Scientist: How does a nanobody hold on to a helical surface where exposed hydrophobic side chains lie among charged ones, mostly acids? That is the problem posed by this site on TtgR, an HTH-type transcriptional regulator from Burkholderiales.

The target sequence is: MARRTKEEALATRELILDAAERVFHQRGVSRTSLQEIAKDAGLTRGAIYWHFDNKGELFHAMMERVTLPMMARMTEITPDDEARPLDKIRRNTATALRQVATEPQVRRVFEIAMQKVEYVDEMQEMQQRKISGRNECMDDMQRLLQIAQQLGHIKADAHLRNATIGLFALVGGIKYNWLLDPQAFDLEAVGLATLDAYLAGLKTSSVV

The starting nanobody is: EVQLVESGGGLVQAGGSLRLSCVASGIIDSDSFTAWYRQPPGNERDWVATIKGINIAYADSVKGRFTVSRDNAKNTLYLQMNSLEPEDTATYYCWDKKRKIWGQGTLVTVSS

Backbone model:
């Protein structure tokens, strides 16, 4: 009985998250109430409150359902990755861009997060969580750049923090612009070409 | 210094169940990314399941069969594995991203 209750609760939680994706995508986060999400899911508002304290927590959970699997696959650094850290950065970027371009759920969630949320009023606390998540991603990326610098793959005098900020901003900007107009360019191809150009500026140039 | 210790591995027949435990020697933030990974013999370590706060995610290969949970009072992460298949044979590891620590692993062998 207790195990079936947990399974039923997990299924209901997934229905709520599915509804949040639909309604937030259609109306934006600010214009959406928990009551509207409940109606879309065929549930009561009380059922939502059993799972989520407020709209911000629901939005955060919706985001993490997509980003946790992505992060889990990128976090491990193998010995081969330690030998080729820039290749790891490139593979992680390629995978993330391809998922945004080809997976409808991933695309929908990123559209909401980048283009349909305002971090004001009740959503203000979610800005701090977005900053924390960004910093975790940048720390992981910076670790790979640090390994690359120690191996002599990038310039010894490269400012790692600045390089990390720039790389994160570059990839983010490409994603943002693609999500505005997905027909305008090939996300993975353009994103990787841009990443390669950026990394070329950091690499220890052959004096050849 | 916080350490993670996995236990509960062993030999089980296909279709069977096991429950793995990962006990932390200190407090782990409930909002920390905490996860199970597994490394099949001769293969790379692969992600199994993650819990972070109230959010839970599973790899497609284990959805519906495995359940991750956490007991904050005991600083323990659990992995309930049901309907085990020979392909689930692996060393299972616990990971906490905030502290960047792995456990030592616990071996699960599923025989046909």
């Amino acid at each position: 009985m207790a195990r079936r209750t947990k399974e039923e609760a997990l299924a209901t939680r997934e229905l709520i998250l599915d509804a949040a994706e639909r309604v937030f995508h259609q109306r934006g986060v600010s214009r959406t109430s928990l009551q509207e999400i409940a109606k879309d899911a065929g549930l009561t508002r009380g059922a939502i409150y059993w799972h989520f304290d407020n709209k911000g927590e629901l939005f955060h959970a919706m985001m993490e359902r997509v980003t946790l699997p992505m992060m889990a696959r990128m976090t491990e650094i193998t010995p081969d990755d330690e030998a080729r850290p820039l290749d790891k950065i490139r593979r992680n970027t390629a995978t993330a861009l391809r998922q945004v371009a080809t997976e409808p759920q991933v695309r929908r969630v990123f559209e909401i997060a980048m283009q349909k949320v305002e971090y004001v009023d009740e959503m203000q606390e979610m800005q701090q969580r977005k900053i924390s998540g960004r910093n975790e991603c940048m720390d992981d990326m910076q670790r790979l750049l640090q390994i690359a610098q120690q191996l002599g793959h990038i310039k010894a005098d490269a400012h790692l923090r600045n390089a990390t900020i720039g790389l994160f901003a570059l990839v983010g900007g490409i994603k943002y612009n693609w999500l505005l107009d997905p027909q305008a360019f090939d996300l993975e191809a353009v994103g990787l070409a841009t990443l390669d150009a950026y990394l070329a500026g950091l690499k220890t140039s052959s004096v050849v | 210094e916080v350490q993670l210790v996995e236990s509960g591995g062993g030999l089980v027949q296909a279709g069977g169940s096991l429950r793995l435990s990962c006990v932390a020697s200190g407090i782990i933030d409930s909002d920390s990314f905490t996860a199970w990974y597994r490394q099949p013999p001769g293969n790379e370590r692969d992600w199994v399941a993650t819990i972070k706060g109230i959010n839970i995610a599973y790899a497609d290969s284990v959805k519906g069969r495995f359940t991750v949970s956490r007991d904050n009072a005991k600083n323990t992460l659990y992995l309930q594995m049901n309907s085990l298949e020979p392909e689930d044979t692996a060393t299972y590891y616990c990971w906490d991203k905030k502290r960047k620590i792995w456990g030592q692993g616990t071996l699960v062998t599923v025989s046909s």

Colleague: It has to cover the nonpolar patch without burying unpartnered charges. Every structure and outcome here is predicted rather than measured. Numbering runs sequentially along each chain, with no antibody scheme.

Scientist: The first round changes K to N at position 52, in CDR2. The lysine forms a salt bridge with target E64 and lies against L68. What happens?

Colleague: Predicted affinity falls sharply, and the model cannot place the binder reliably. Asparagine probably lacks both the charge and the reach for this acidic spot.

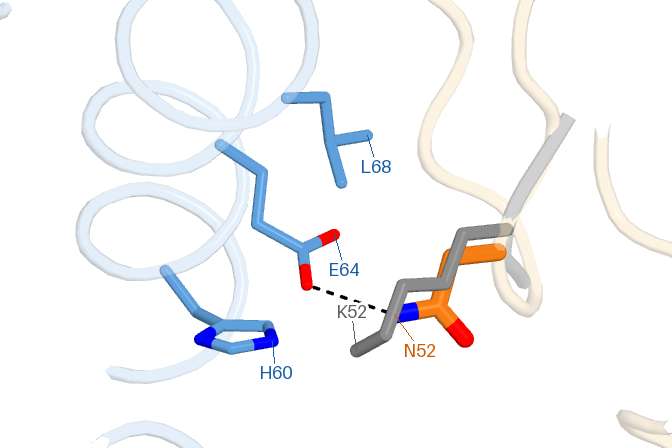
K to N at position 52 near target H60, E64 and L68, with the old side chain gray, the new one orange and target residues blue. Throughout, dashed lines are the polar contacts of just the one model drawn; the text goes by what most predictions agree on, which may be fewer bonds.

Scientist: What about A to D at position 57, where the CDR2 alanine rests on target P69?

Colleague: That is predicted to destabilize the complex severely, again leaving no dependable pose. A carboxylate would likely lose water against the proline ring and find no partner.

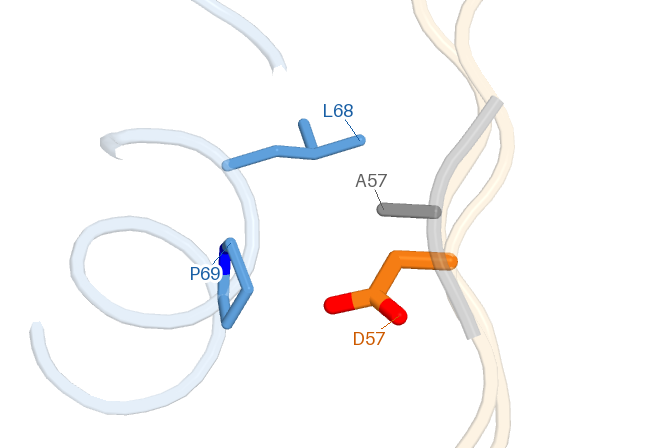
A to D at position 57, with target L68 and P69.

Scientist: Next is N to S at position 55, also in CDR2. The asparagine hydrogen-bonds to target R13 and E64 and touches A61 and E64.

Colleague: Predicted affinity rises greatly, and this becomes the parent sequence. Serine keeps only the bond and packing with E64, while binder Y37 gains a hydrogen bond to target T75. The smaller side chain may let the binder seat better.

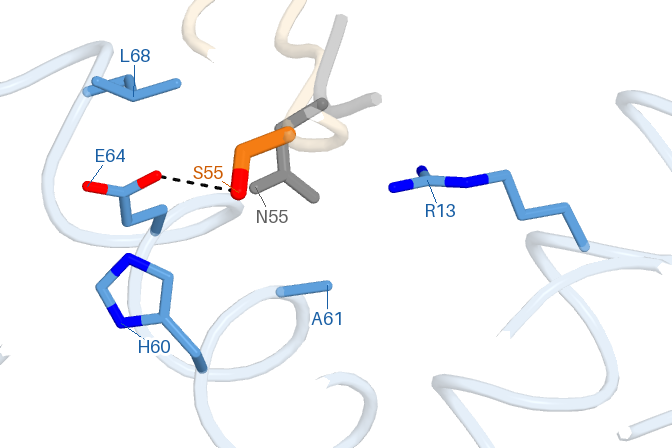
N to S at position 55, with target R13, H60, A61, E64 and L68.

Scientist: And Y to I at position 58? This CDR2 tyrosine leans on target L10.

Colleague: Predicted affinity hardly moves, so the parent sequence stays. Isoleucine makes no lasting contact and binder Y37 stops packing against target T75, but binder T67 picks up L10, perhaps compensating.

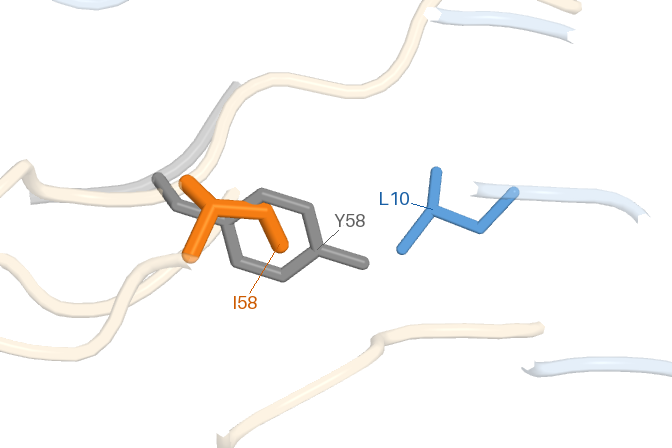
Y to I at position 58, with target L10.

Scientist: Suppose we change K to R at position 52, where lysine still meets target E64 and L68.

Colleague: The edit is computed to be neutral and is not kept. Arginine holds both contacts and, along with binder K97, bridges to target E136. Binder Y37 loses its hydrogen bond to target T75, so gains and losses may cancel.

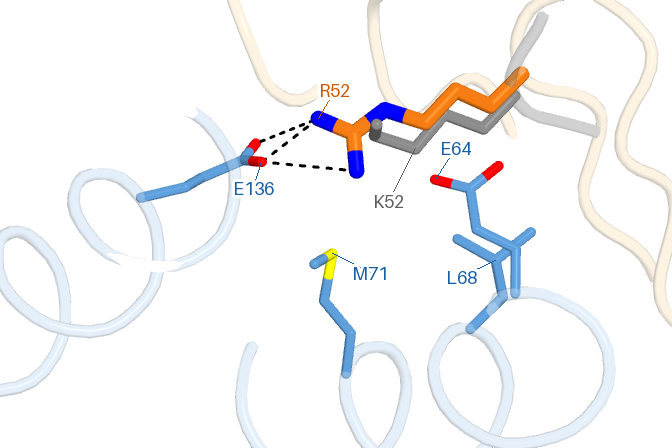
K to R at position 52, with target E64, L68, M71 and E136.

Scientist: How does Y to N at position 58 fare, replacing the ring on target L10?

Colleague: It is an equally good predicted binder, and tyrosine stays. Asparagine has no stable partner, and binder Y37 lets go of target T75. With two unlike replacements tolerated, the L10 contact seems dispensable.

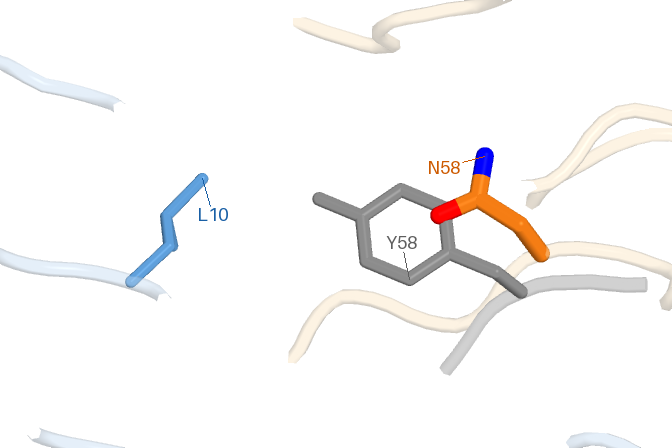
Y to N at position 58, with target L10.

Scientist: Now T to S at position 50, a CDR2 threonine that sits against target L68.

Colleague: This is expected to reduce affinity, so it is dropped. Serine only grazes L68, suggesting that threonine's methyl group supplies useful nonpolar packing.

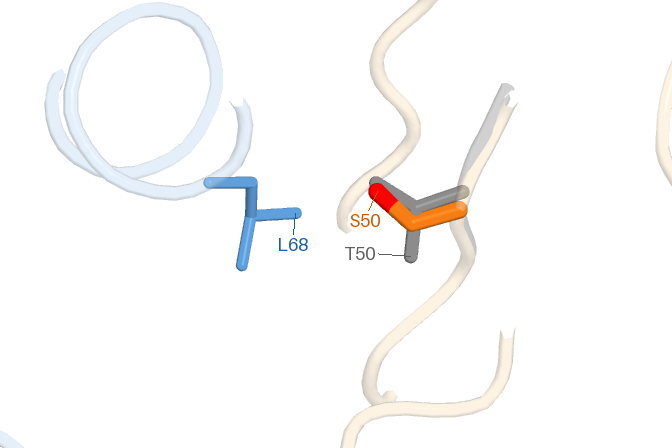
T to S at position 50, with target L68.

Scientist: In CDR1, what does F to P at position 33 do? The phenylalanine covers target L68, M71 and A72.

Colleague: It gives a poorer predicted binder and is set aside. Proline keeps no regular contact, although binder K52 adds packing on target E64. The hydrophobic patch probably needs the broad ring, and proline may also distort the loop.

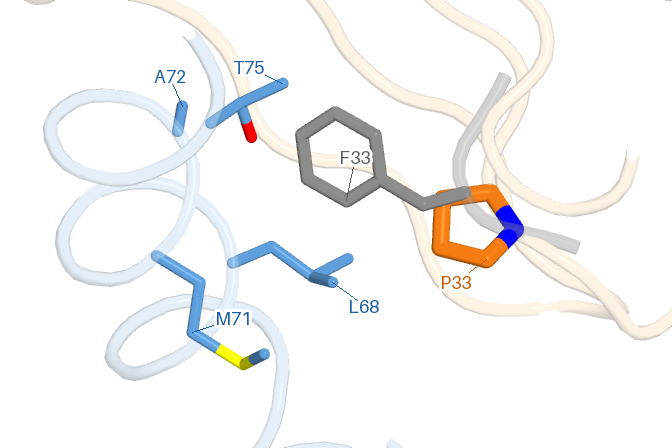
F to P at position 33, with target L68, M71, A72 and T75.

Scientist: This round has two CDR3 edits, K to R at position 97 and K to R at position 100. K97 pairs with target D140, while K100 is near the like charge of target R143.

Colleague: Together they are predicted to stabilize the complex, giving a new parent sequence. R97 keeps D140, lies against target E136 and hydrogen-bonds to its backbone. R100 also bridges to D140, bonds to the target's T75 backbone and packs against R143 despite their shared charge. Binder Y37 loses T75. Arginine's flat head, rich in hydrogen-bond donors, plausibly helps, but neither edit can be credited alone.

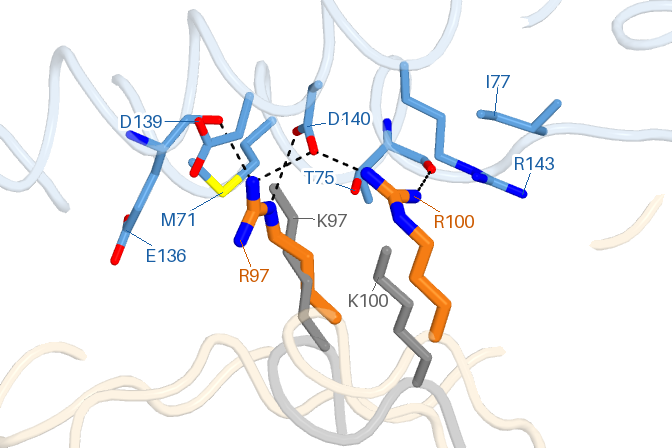
K to R at positions 97 and 100, with target M71, T75, I77, E136, D139, D140 and R143.

Scientist: What of T to M at position 34, a CDR1 residue with no consistent target contact?

Colleague: Predicted affinity rises, and the edit joins the parent sequence. Methionine makes no steady contact either. Elsewhere, binder Y37 and R45 settle on target E76 and T78 respectively, and binder D46 pairs with target R73. Binder K52 loses its bridge to target E64, S55 its packing there, and R100 its bond to target T75. The effect is presumably indirect, perhaps through the nanobody's internal packing.

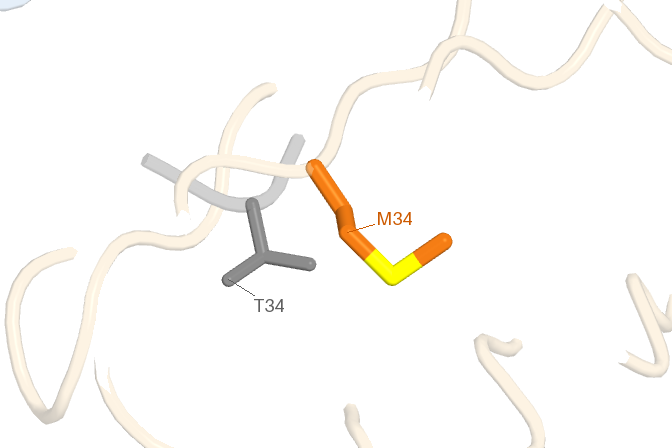
T to M at position 34, with no target residue close enough to be drawn.

Scientist: Take S to T at position 55 with I to Y at position 56, both in CDR2. The serine hydrogen-bonds to target E64, and the isoleucine just brushes L68.

Colleague: The pair is computed to be strongly unfavorable and is discarded. T55 keeps the bond and packs against E64 and L68, while Y56 reaches target L10. Binder R45 and K52 gain salt bridges, but binder F33, R45 and W95 lose their packing on target T75, T78 and E76 respectively. Added bulk may tilt the binder away from that target loop, though either edit could be responsible.

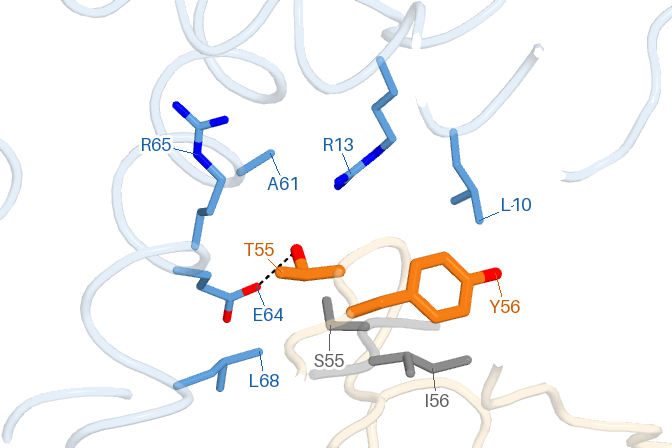
S to T at position 55 and I to Y at position 56, with target L10, R13, A61, E64, R65 and L68.

Scientist: And T to E at position 50, the threonine against target L68?

Colleague: Predicted affinity falls steeply, with no trustworthy pose, so threonine remains. A longer, charged side chain probably fits badly against the leucine. Together with the serine result, that suggests a need for compact nonpolar contact.

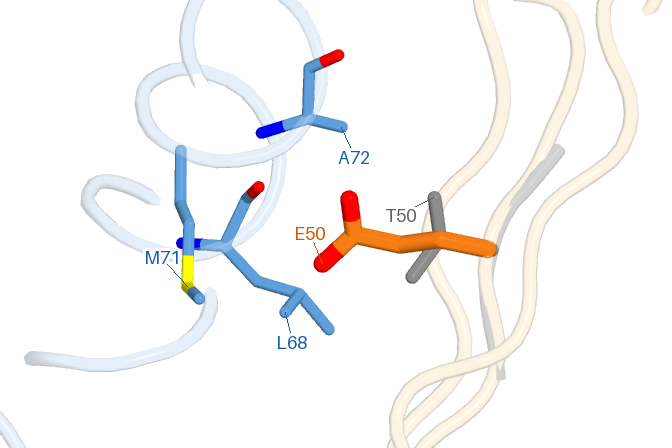
T to E at position 50, laid onto the parent sequence's pose, with target L68, M71 and A72.

Scientist: Consider I to M at position 56 with R to Y at position 97. I56 skims target L68, while R97 touches target M71 and E136, bonds to the E136 backbone and pairs with D140.

Colleague: That is a much poorer predicted binder, and neither edit is kept. The binder shifts, with Y97 on target A72 and T75 and M56 only glancing off target R13 and R65. Binder F33, Y37 and R45 lose their packing on the target's T75 to T78 loop. Losing the charge facing D140 is a plausible cause, but the edits are not separated.

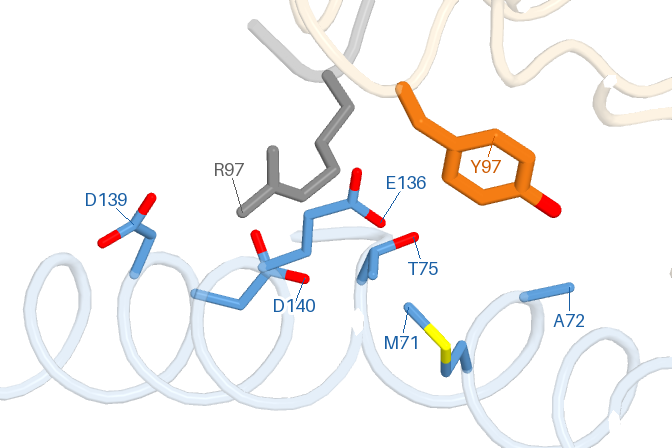
R to Y at position 97, with target M71, A72, T75, E136, D139 and D140.

Scientist: What does K to R at position 52 do in this parent sequence, where lysine lies on target L68 and bridges to E136?

Colleague: Here it is expected to reduce affinity greatly, so lysine stays. Arginine keeps L68 and bridges both E64 and E136, and binder I54 and S55 add contacts. Yet F33, Y37 and R45 again lose their packing on the target loop. The same edit was neutral earlier, so it may be disturbing a fit that came with the later edits.

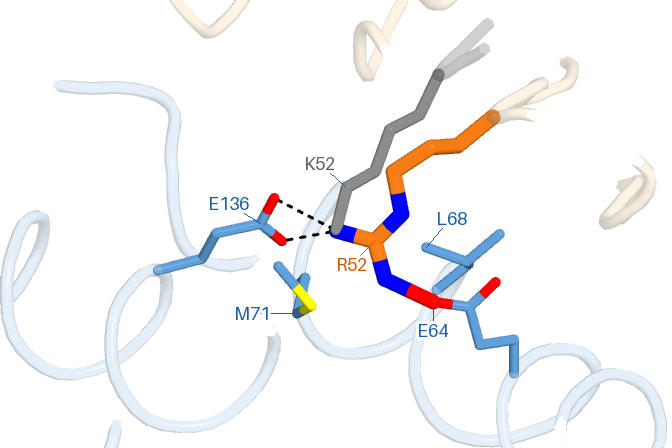
K to R at position 52, with target E64, L68, M71 and E136.

Scientist: Then combine K to R at position 52 with R to K at position 97. K52 meets target L68 and E136, and R97 meets M71, E136 and D140.

Colleague: This is predicted to destabilize the complex greatly and is not adopted. R52 bridges both glutamates, and K97 retains only D140. Binder F33 and R45 leave target T75 and T78, and binder D46 loses target R73. R52 alone is already costly, so the lysine's share is unclear.

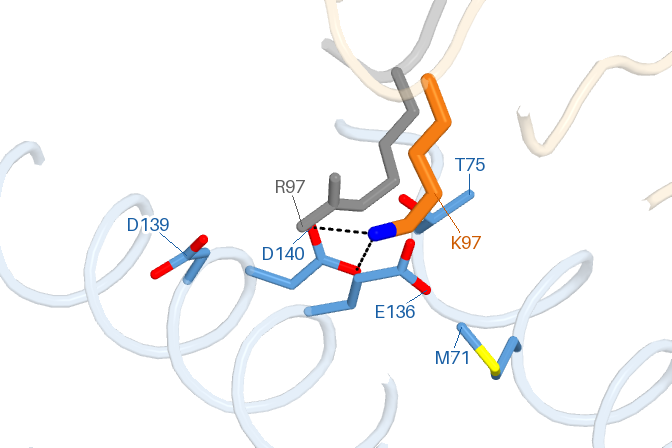
R to K at position 97, with target M71, T75, E136, D139 and D140.

Scientist: How about W to F at position 95 with R to W at position 100, both in CDR3? W95 lies on target T75 and E76. R100 bonds to the target's D139 backbone, pairs with D140 and rests against R143.

Colleague: The combination is computed to be unfavorable, leaving the parent sequence unchanged. F95 keeps only T75, and W100 touches T75 and R143 without the polar bonds. Binder R45 and K52 gain salt bridges, but F33, Y37 and R45 lose loop packing. The smaller ring, the missing charge or both could be responsible.

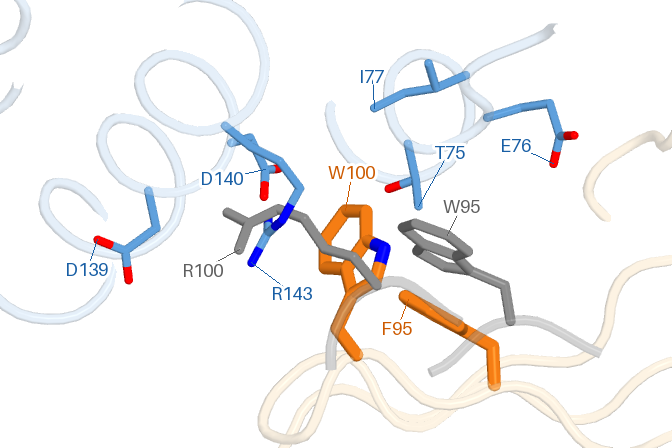
W to F at position 95 and R to W at position 100, with target T75, E76, I77, D139, D140 and R143.

Scientist: And R to K at position 100, with the arginine on target D139, D140 and R143?

Colleague: Predicted affinity is essentially unchanged, and arginine stays. Lysine still pairs with D140 and packs against R143. Binder R97 trades target M71 and its E136 backbone bond for T75 and an E136 salt bridge. Either positive side chain seems to serve at 100.

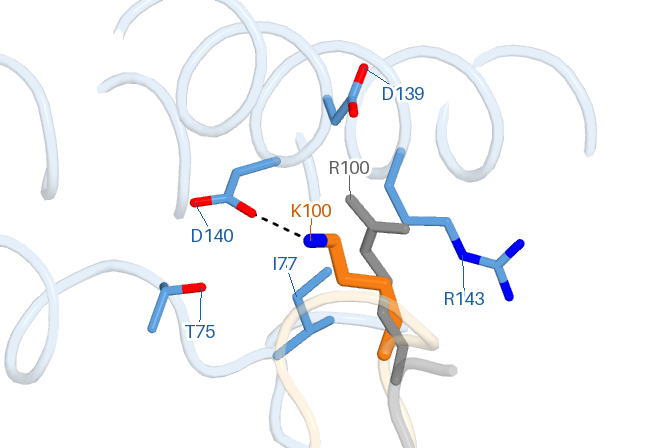
R to K at position 100, with target T75, I77, D139, D140 and R143.

Scientist: Which design comes out best overall?

Colleague: The one with T to M at position 34, N to S at position 55, and K to R at positions 97 and 100. It is a far better predicted binder than the start, with a confidently modelled interface.

Its sequence is: EVQLVESGGGLVQAGGSLRLSCVASGIIDSDSFMAWYRQPPGNERDWVATIKGISIAYADSVKGRFTVSRDNAKNTLYLQMNSLEPEDTATYYCWDRKRRIWGQGTLVTVSS

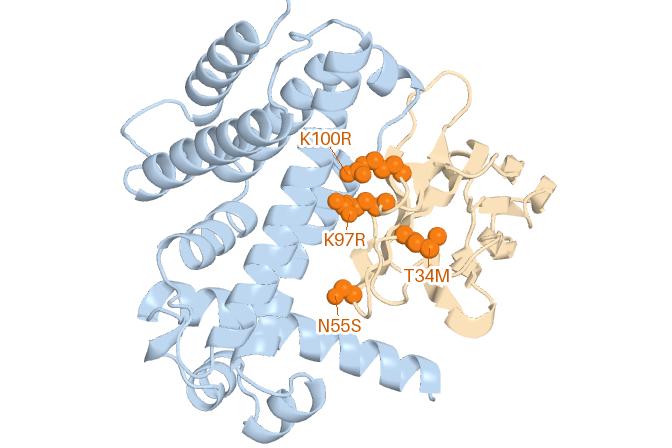
The final complex, with the target pale blue, the binder pale orange and side chains that differ from the start as orange spheres.

Scientist: So what does this target want from a binder?

Colleague: The predictions favor close nonpolar cover for target L68, P69, M71 and A72, from aromatic F33 and W47 and compact T50 and A57. Around that, they favor lysine at 52 and small, polar serine at 55 near target E64 and E136, with positive side chains at 97 and 100 facing target D140. Binder Y37, R45, W95 and W102 line the target's T75 to T78 loop, and D46 pairs with target R73. Methionine at 34 seems to help indirectly, while 58 is tolerant.

They disfavor acids at 50 and 57, serine at 50, proline at 33, asparagine at 52 and the bulkier pair at 55 and 56. Extra salt bridges, as with arginine at 52, do not appear to make up for lost packing on the target loop.